# Antibody substitutions against a Corynebacterium cupin domain

The target is a cupin type-2 domain-containing protein from Corynebacterium.

Target sequence: MSFHDVIAAAPAPVDGDGPAVQRLQTADGVNLIAMRFRAGQSLPDHRAAHPILVQCMEGRVRFSVGDRTETLTPGRVAHLPSMVPHRVDADEDSVFLLSMLT

Starting antibody Fv, with heavy (H:) and light (L:) chains each numbered sequentially: VH: QVQLQESGPGLVKPSETLSLTCTVSGGSITGSLISWIRQPPGKGLEWIGYIDFTLDEGYNPSLKSRVTISVDTSKKQFSLKLSSVTAADTAVYYCARDYLLSPFNDDMIWGQGTMVTVSS VL: QSALTQPASVSGSPGQSITISCTGTSSKDGKLYFPSWYQQHPGKAPKFMIYDDDVRPSGVSNRFSGSKSGNTASLTISGLQAEDEADYYCSSYTYNIPIAFGGGTKLTVL

A model of the two together, with the target as the first chain:
């Protein structure tokens, strides 16, 4: 069993166009990665080799797939199959949890 | 414009650890997947492993027990360590940047490569 | 054996079209994922020619085209020119190896 306080474990924010990134866990079936965004930072369009679950743990981000954009705030979860292009744009300082289903 | 440059010792003794750095200049590493590839003289390309900007990583199973790939985001540097080298590890070593994205990204490039010889 | 199989060599005359194949040998669902093609002249680093099945990077001639059907990717070079003489490699994501290279194909322009 592993336990993670994602907001507390998220890395300190960094300058630049993208978030600070910290691996929390590599285990059978899931990799957990925490990210800390400053408002205005983004992850540009990319694909993951695994199916993913994404959650905004604190703050507000826009999650985009093609022309479709969903706002993620605490309490919302998005699922995406492997290799589907997507991007993340932070509207506020945010903590984001990426769960890669390996 | 993004450029990649491999650096490190050109000569490594057998049984030691080969250690290389790939420095990214002229752009951000956000959105990047960096692969390490090698090519023994006169032979084909062999993928070693990758790491991406979300810290997802993968390795060639034939090398996995000896390889570590890492990133230092503040320095925009990617590192390769290959332990317990033998003469069979003599090769030109490349880093290559690939966006997993559509054709809007023209920064899909290889570094120039660095020759590493394993010899006493 | 490589997870991706290419012919060892192909040849053509100037002005002709040639095709280089790349076939996966151990794909779980019988498909290649996002094949890419690289050109390598002697003594030089490889250069991206095609990625994501059929996309050309900026600066690559439209004489180069890519296609994929099932477990086989193809690179076609039309209007063959002397400078096209090089080694060509395919790569793809495969089931067990995130990135695999084919063994390479030497193109000779006669």
């Amino acid at each position: 069993m592993s336990f993670h306080d994602v907001i507390a474990a998220a890395p300190a924010p960094v300058d630049g166009d993208g978030p600070a990134v910290q691996r929390l866990q590599t285990a059978d079936g899931v990799n957990l990665i925490a990210m800390r965004f400053r408002a205005g930072q983004s992850l540009p369009d990319h694909r993951a080799a695994h199916p993913i679950l994404v959650q905004c743990m604190e703050g507000r981000v826009r999650f985009s797939v093609g022309d479709r954009t969903e706002t993620l705030t605490p309490g919302r979860v998005a699922h995406l199959p492997s290799m589907v292009p997507h991007r993340v744009d932070a509207d506020e300082d945010s903590v984001f949890l990426l769960s890669m289903l390996t | 414009q993004v450029q990649l440059q491999e650096s490190g010792p050109g000569l490594v003794k057998p049984s030691e650890t080969l250690s290389l750095t790939c420095t990214v200049s002229g752009g951000s590493i956000t959105g990047s997947l960096i692969s390490w590839i090698r090519q023994p003289p006169g032979k084909g390309l062999e993928w070693i492993g990758y790491i991406d900007f979300t810290l997802d990583e993968g390795y060639n199973p034939s090398l996995k027990s000896r390889v570590t790939i890492s990133v230092d985001t503040s320095k925009k540097q990617f590192s390769l360590k290959l332990s317990s080298v033998t003469a069979a590890d003599t090769a030109v070593y490349y880093c290559a940047r690939d966006y997993l994205l559509s054709p809007f990204n023209d920064d899909m490039i290889w570094g120039q490569g660095t020759m590493v010889t394993v010899s006493s | 054996q490589s997870a991706l199989t290419q012919p060892a060599s192909v040849s053509g005359s100037p002005g002709q079209s040639i095709t280089i194949s790349c076939t996966g040998t151990s794909s779980k669902d019988g498909k290649l994922y996002f094949p890419s093609w690289y050109q390598q002249h002697p003594g030089k680093a490889p250069k991206f020619m095609i990625y994501d099945d059929d996309v050309r990077p900026s600066g690559v001639s439209n004489r180069f085209s890519g296609s994929k059907s099932g477990n086989t990717a193809s690179l076609t070079i039309s209007g063959l020119q002397a400078e096209d003489e090089a080694d060509y490699y395919c790569s793809s994501y495969t089931y067990n190896i995130p990135i695999a290279f084919g063994g390479g194909t030497k193109l000779t322009v006669l």

All structures and binding effects here are model predictions, and experiments might show something different.

## The heavy-chain loops

Candidate 1 combines H:F53E and H:L100D. In CDR-H2, H:Phe53 rests against the target's Leu43 and His46 (target residues carry no prefix). In CDR-H3, H:Leu100 lies against Arg47 and forms a backbone hydrogen bond with it. Predicted affinity falls sharply, so the starting design remains the parent, the best design so far. No reliable binding arrangement emerges. Replacing two hydrophobic side chains with acids probably sacrifices packing, though neither substitution can be singled out.

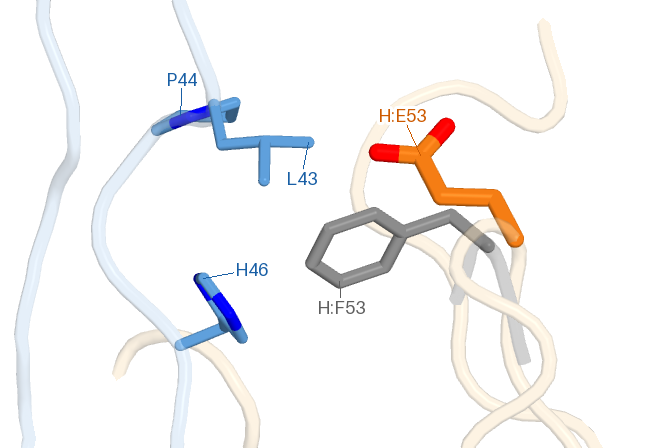
H:F53E near Leu43, Pro44 and His46, with the old side chain gray, the new one orange and target residues blue. Throughout, dashed lines are the polar contacts of just the one model drawn; the discussion ignores those that don't recur across predictions.

Candidate 2 makes H:T54L and H:D56Y, where H:Thr54 touches Met35 and H:Asp56 touches Met100. The modelled interaction gets much weaker, and the antibody cannot be placed with confidence. Both replacements are bulkier and may crowd the loop against the methionines.

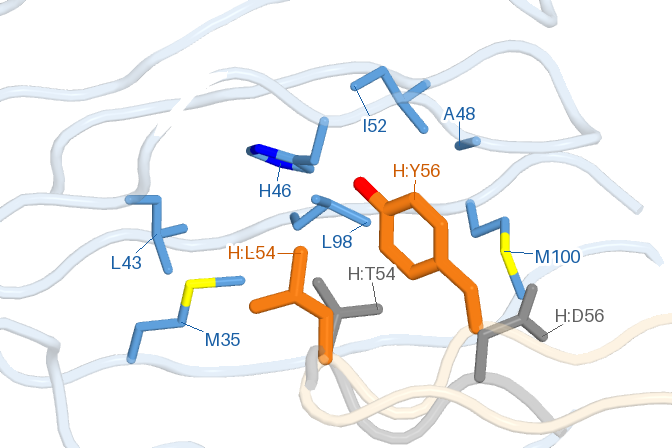
H:T54L and H:D56Y with Met35, Leu43, His46 and Met100 among the target residues drawn.

Candidate 3 pairs H:T54L with H:L55Y. Next to the H:Thr54 contact with Met35, H:Leu55 covers Val21, Gln22 and Arg23, with a backbone hydrogen bond to the arginine. Predicted affinity is lower. H:Leu54 reaches Val21 as well as Met35, but H:Tyr55 loses Gln22 and the hydrogen bond. H:Glu57 gains a backbone hydrogen bond to His50, while H:Thr30 loses its bond to Asp17. The enlarged loop seems to fit this strand less closely.

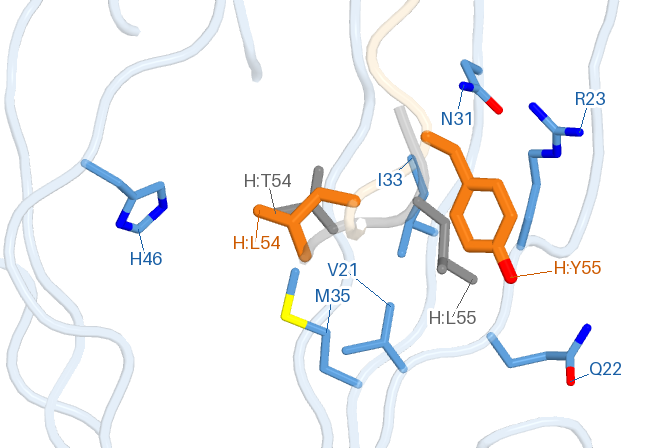
H:T54L and H:L55Y with Val21, Gln22, Arg23 and Met35.

Candidate 4 carries H:L100V alone, shortening the residue that lies against Arg47. Predicted affinity decreases, and the model finds no dependable placement. Valine may be too short to support the loop here, but there are no contacts to check this against.

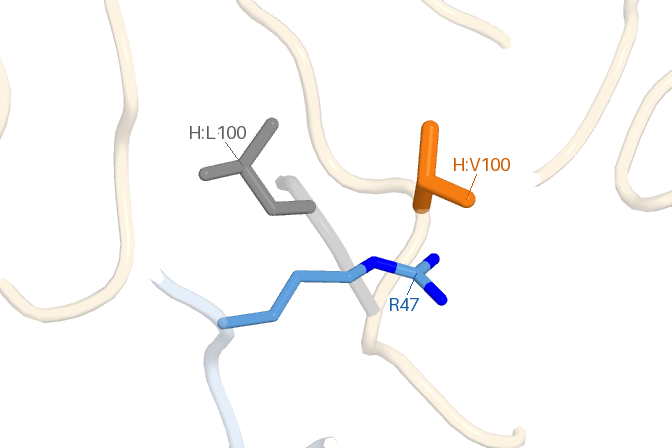
H:L100V beside Arg47.

Candidate 5 changes the same leucine with H:L100I and adds H:Y99M, at a tyrosine with no lasting target contact. Predicted affinity rises, and this becomes the parent. H:Ile100 keeps the backbone hydrogen bond to Arg47, and H:Met99 only grazes that residue. The larger change is next door: H:Leu101, previously against Asp45 and His46, now contacts Ala49 and Met83 and bonds backbone to backbone with Arg47. Together the substitutions appear to reseat CDR-H3, outweighing the loss of the H:Thr30 bond to Asp17.

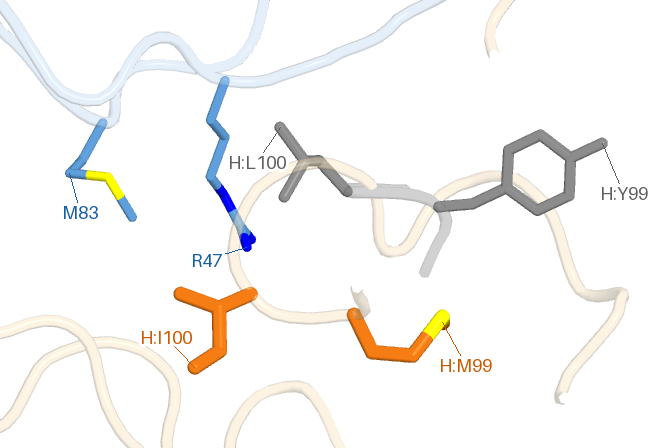
H:Y99M and H:L100I near Arg47 and Met83, with the old binder superimposed on the new pose.

Candidate 6 makes H:L101T, replacing the leucine that now joins Arg47, Ala49 and Met83. The substitution is predicted to be very harmful. H:Thr101 gives up those partners and instead touches Asp45, hydrogen bonding to its backbone. H:Pro103 also leaves Arg47. A small polar side chain probably cannot replace leucine's hydrophobic contact.

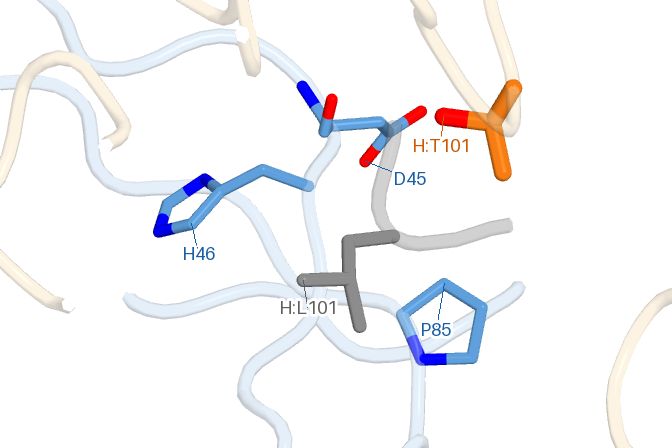
H:L101T near Asp45, His46 and Pro85, with the old binder superimposed on the new pose.

Candidate 7 combines H:L101T with H:L55G, altering both that leucine and the one along Val21 to Arg23. The modelled interaction gets weaker. The antibody shifts, H:Thr101 has no persistent partner, and H:Gly55 retains only the backbone bond to Arg23. The salt bridge from H:Glu57 to Arg23 breaks, although H:Tyr50 gains a hydrogen bond to His50. Lost leucine packing is the likely cost, but the contacts do not clearly explain why the decline is milder than with H:L101T alone.

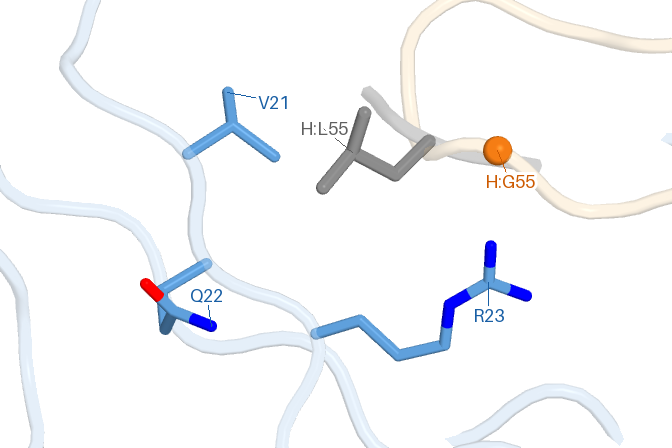
H:L55G beside Val21, Gln22 and Arg23.

Candidate 8 introduces H:G31A and H:L33S in CDR-H1. H:Gly31 only brushes Pro44, and H:Leu33 has no consistent target contact. Predicted affinity increases, and both substitutions pass into the new parent. H:Ala31 sits against Pro44, H:Ser33 makes no regular contact, and H:Thr30 regains its bond to Asp17. Alanine's methyl group plausibly suits the nonpolar proline ring, though the serine could contribute indirectly.

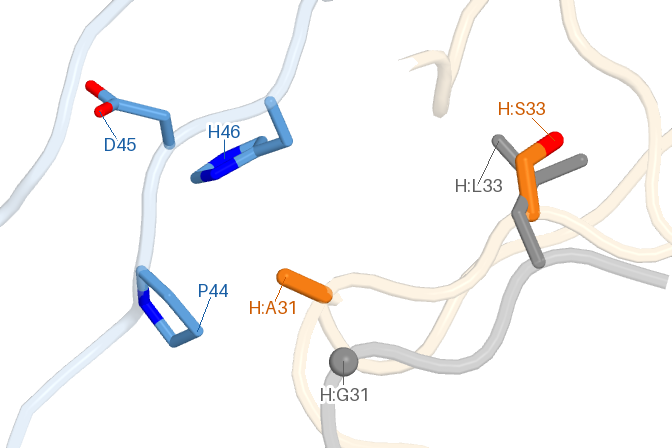
H:G31A and H:L33S near Pro44, Asp45 and His46.

## Around target Arg47 and Met83

Candidate 9 applies H:L101T to this parent, whose H:Leu101 still contacts Ala49 and Met83 and bonds to the Arg47 backbone. Predicted affinity is again lower. This time threonine preserves the backbone bond but still loses the packing, and L:Tyr93 parts from Ala49. H:Ile100 picks up Met83, apparently without compensating. This suggests that the leucine side chain matters beyond the backbone bond.

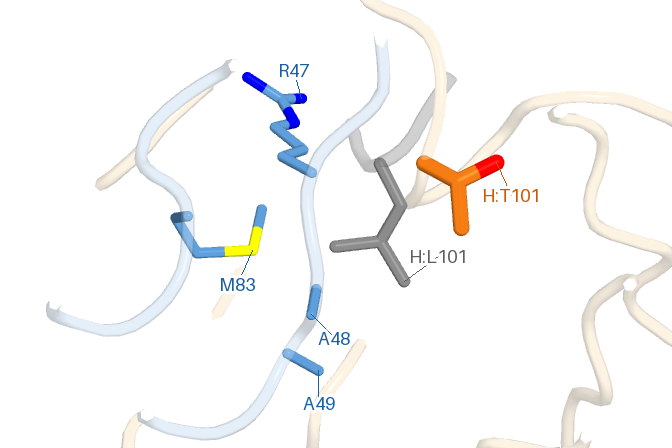
H:L101T with Arg47, Ala48, Ala49 and Met83.

Candidate 10 makes L:F34L in CDR-L1, where L:Phe34 spans Arg47 and Met83. Predicted affinity falls. L:Leu34 keeps Arg47 but misses Met83, and the H:Thr30 bond to Asp17 disappears. A broad aromatic ring probably covers both long side chains better than leucine can.

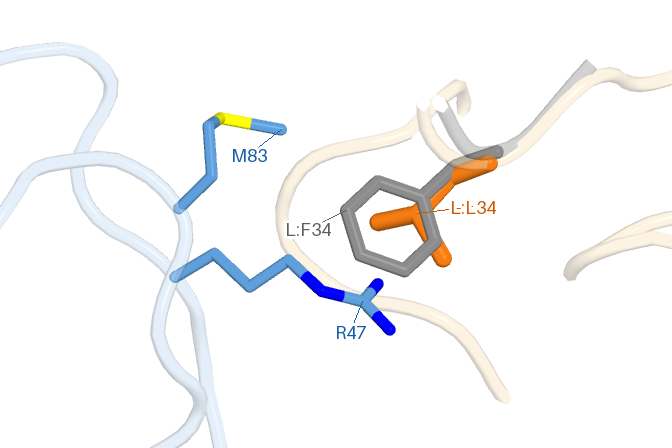
L:F34L with Arg47 and Met83.

Candidate 11 joins H:F104H with L:D52P. H:Phe104 lies against Asp45, His46 and Pro85, while L:Asp52 forms a salt bridge with Arg47. The pair is predicted to be strongly harmful. H:His104 retains only Asp45, and L:Pro52 makes no stable contact. Reduced hydrophobic coverage and the missing charge partner for Arg47 could each be responsible.

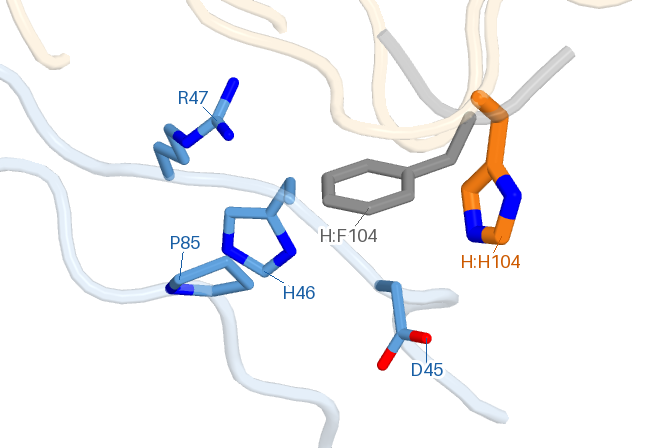
H:F104H with Asp45, His46, Arg47 and Pro85.

## CDR-H2 and the neighboring contacts

Candidate 12 carries H:Y50M and H:D52F. H:Tyr50 touches Ala49, whereas H:Asp52 has no regular target partner. Predicted affinity is far lower. H:Phe52 takes over Ala49 as H:Met50 loses contact, and the antibody moves, pulling H:Thr30 and H:Ala31 off Pro44. Fitting a large ring at H:52 may force this rearrangement, although the loss of tyrosine could also contribute.

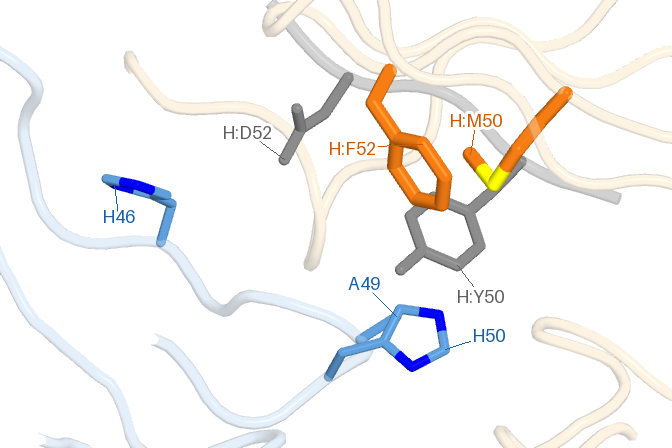
H:Y50M and H:D52F with His46, Ala49 and His50.

Candidate 13 makes H:D56G and H:E57D. H:Asp56 contacts Met100, and H:Glu57 forms the salt bridge with Arg23. Predicted affinity decreases steeply, with no trustworthy arrangement of the complex. Aspartate keeps the charge at H:57 but may lack the reach, while glycine removes a side chain and may loosen the loop.

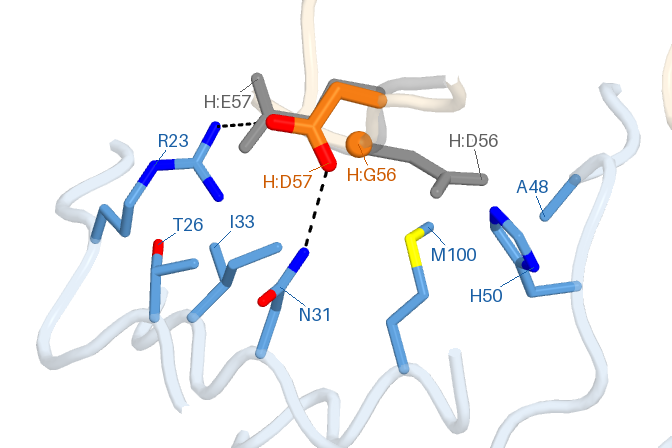
H:D56G and H:E57D with Arg23, His50 and Met100 among the target residues drawn.

Candidate 14 makes H:F53Y, adding a hydroxyl to a ring that touches Leu43 in this parent. The modelled interaction gets stronger, and the candidate becomes the parent. H:Tyr53 keeps Leu43, extends to Gly18, Pro19 and Val21, and hydrogen bonds to the Pro19 backbone. H:Asp56 gains a bond to the Ala49 backbone, while H:Thr30 loses Asp17. Tyrosine likely suits the site because it preserves aromatic packing while offering a donor to a backbone carbonyl.

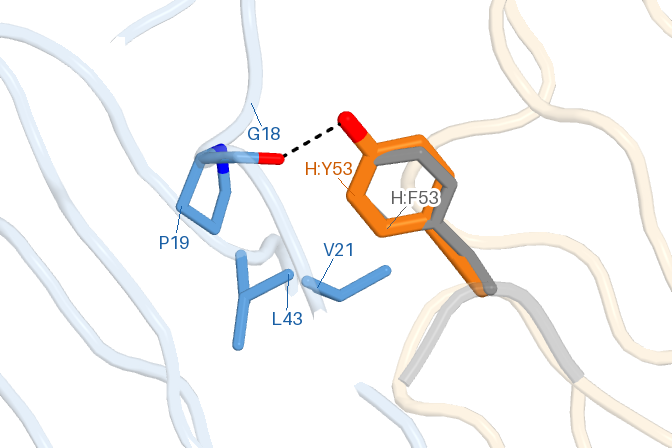
H:F53Y with Gly18, Pro19, Val21 and Leu43.

Candidate 15 carries H:E57L alone, replacing the acid paired with Arg23. Predicted affinity falls a long way. H:Leu57 makes only glancing contact with the arginine, and the antibody repositions. H:Tyr53 trades its Pro19 hydrogen bond for one to His46, and H:Tyr50 leaves Ala49. The salt bridge seems to hold the whole loop in register.

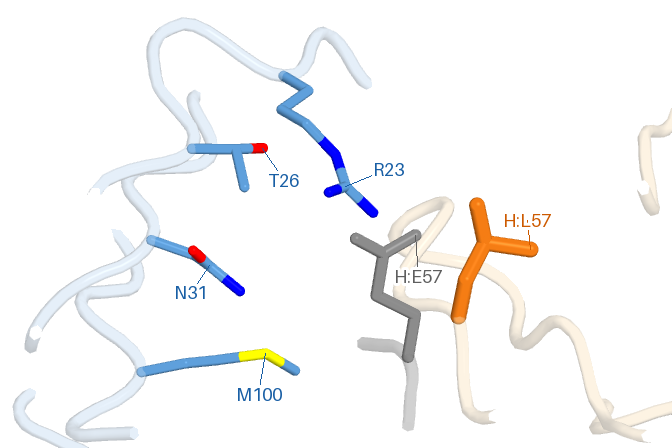
H:E57L with Arg23, Thr26, Asn31 and Met100.

Candidate 16 combines H:L55G and H:P103L. H:Leu55 now touches Ile33 as well as Val21 to Arg23, keeping its backbone bond, and H:Pro103 rests on Arg47. The modelled interaction becomes far weaker. H:Gly55 scarcely reaches Arg23, H:Leu103 has no sustained contact, and the shifted antibody draws H:Tyr53 away from Gly18 and Pro19. Removing the leucine probably unseats CDR-H2, though the proline substitution may share the blame.

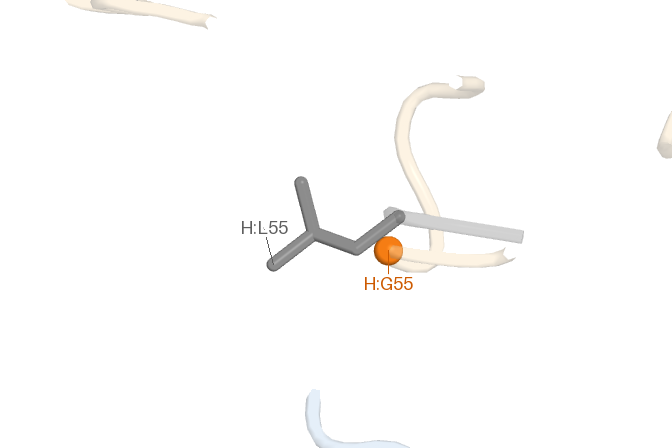
H:L55G, with the old binder superimposed on the new pose and no target residue near enough to draw.

Candidate 17 pairs H:P103L with H:Y53F, changing the proline on Arg47 and the tyrosine that extends from Leu43 to Gly18 and bonds to Pro19. Predicted affinity is lower. H:Phe53 keeps Pro19, Val21 and Leu43 but loses Gly18 and the hydrogen bond. H:Leu103 spreads over Asp45, His46, Arg47 and Pro85, while H:Phe104 loses Asp45 and His46. The missing hydroxyl is a likely cost, consistent with candidate 14, and the new leucine seems largely to take over its neighbor's contacts.

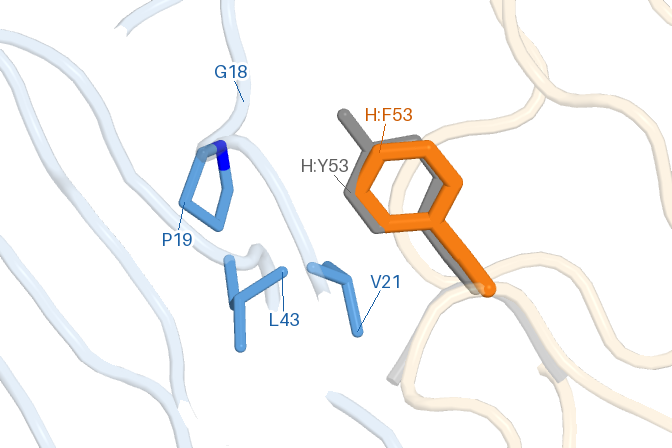
H:Y53F with Gly18, Pro19, Val21 and Leu43.

Candidate 18 makes H:E57S and H:I100L, at the salt bridge to Arg23 and the backbone hydrogen bond to Arg47. Predicted affinity decreases greatly. Both interactions dwindle to faint contacts, and the antibody slides, again moving H:Tyr53 from the Pro19 backbone to His46. The resemblance to candidate 15 points to the lost glutamate, although H:I100L may add to the effect.

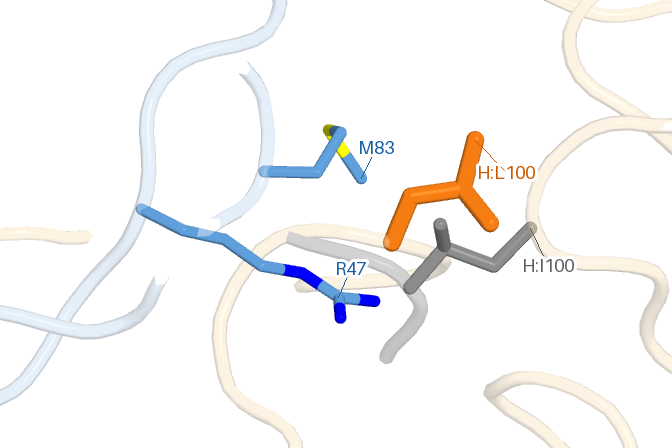
H:I100L with Arg47 and Met83.

## What the predictions favor

The best design is candidate 14, carrying H:G31A, H:L33S, H:F53Y, H:Y99M and H:L100I. Its predicted affinity is much higher than that of the starting design, and its interface is modelled with confidence.

Final sequence: VH: QVQLQESGPGLVKPSETLSLTCTVSGGSITASSISWIRQPPGKGLEWIGYIDYTLDEGYNPSLKSRVTISVDTSKKQFSLKLSSVTAADTAVYYCARDMILSPFNDDMIWGQGTMVTVSS VL: QSALTQPASVSGSPGQSITISCTGTSSKDGKLYFPSWYQQHPGKAPKFMIYDDDVRPSGVSNRFSGSKSGNTASLTISGLQAEDEADYYCSSYTYNIPIAFGGGTKLTVL

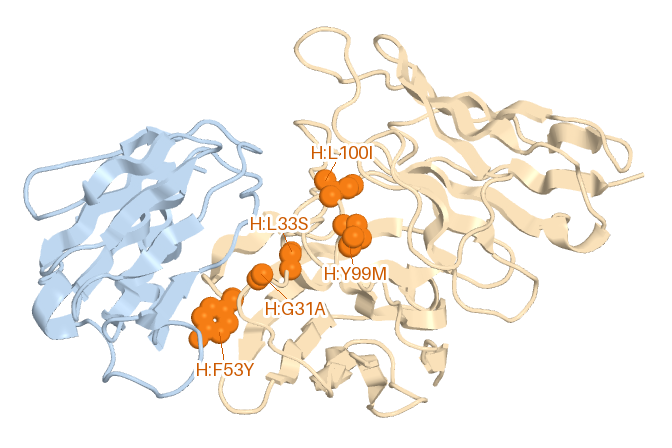
The final complex, with the target pale blue, the binder pale orange and side chains that differ from the start as orange spheres.

Along the target's Pro19 to Arg23 stretch, the predictions favor tyrosine at H:53 for packing and a backbone hydrogen bond, leucine at H:55 to cover the strand, and a long acidic side chain at H:57 to pair with Arg23. The compact H:Thr54 and H:Asp56 fit beside Met35 and Met100.

Around Arg47 and Met83, they favor a hydrophobic leucine at H:101 and an aromatic ring at L:34, with backbone hydrogen bonds to Arg47 from H:100 and H:101. Support is less direct for H:Phe104 against His46 and Pro85, and for the L:Asp52 salt bridge, since these change only together. Likewise, H:Met99 with H:Ile100, and H:Ala31 on Pro44 with H:Ser33, are supported only as pairs.

The predictions argue against neutralizing H:57, shrinking H:100 to valine, making H:101 small and polar, or removing the ring at L:34. Combinations that strip H:55 of its side chain or add bulk at H:52 or H:54 to H:56 also fare poorly. The favored changes are modest ones that extend contact while keeping both target arginines engaged.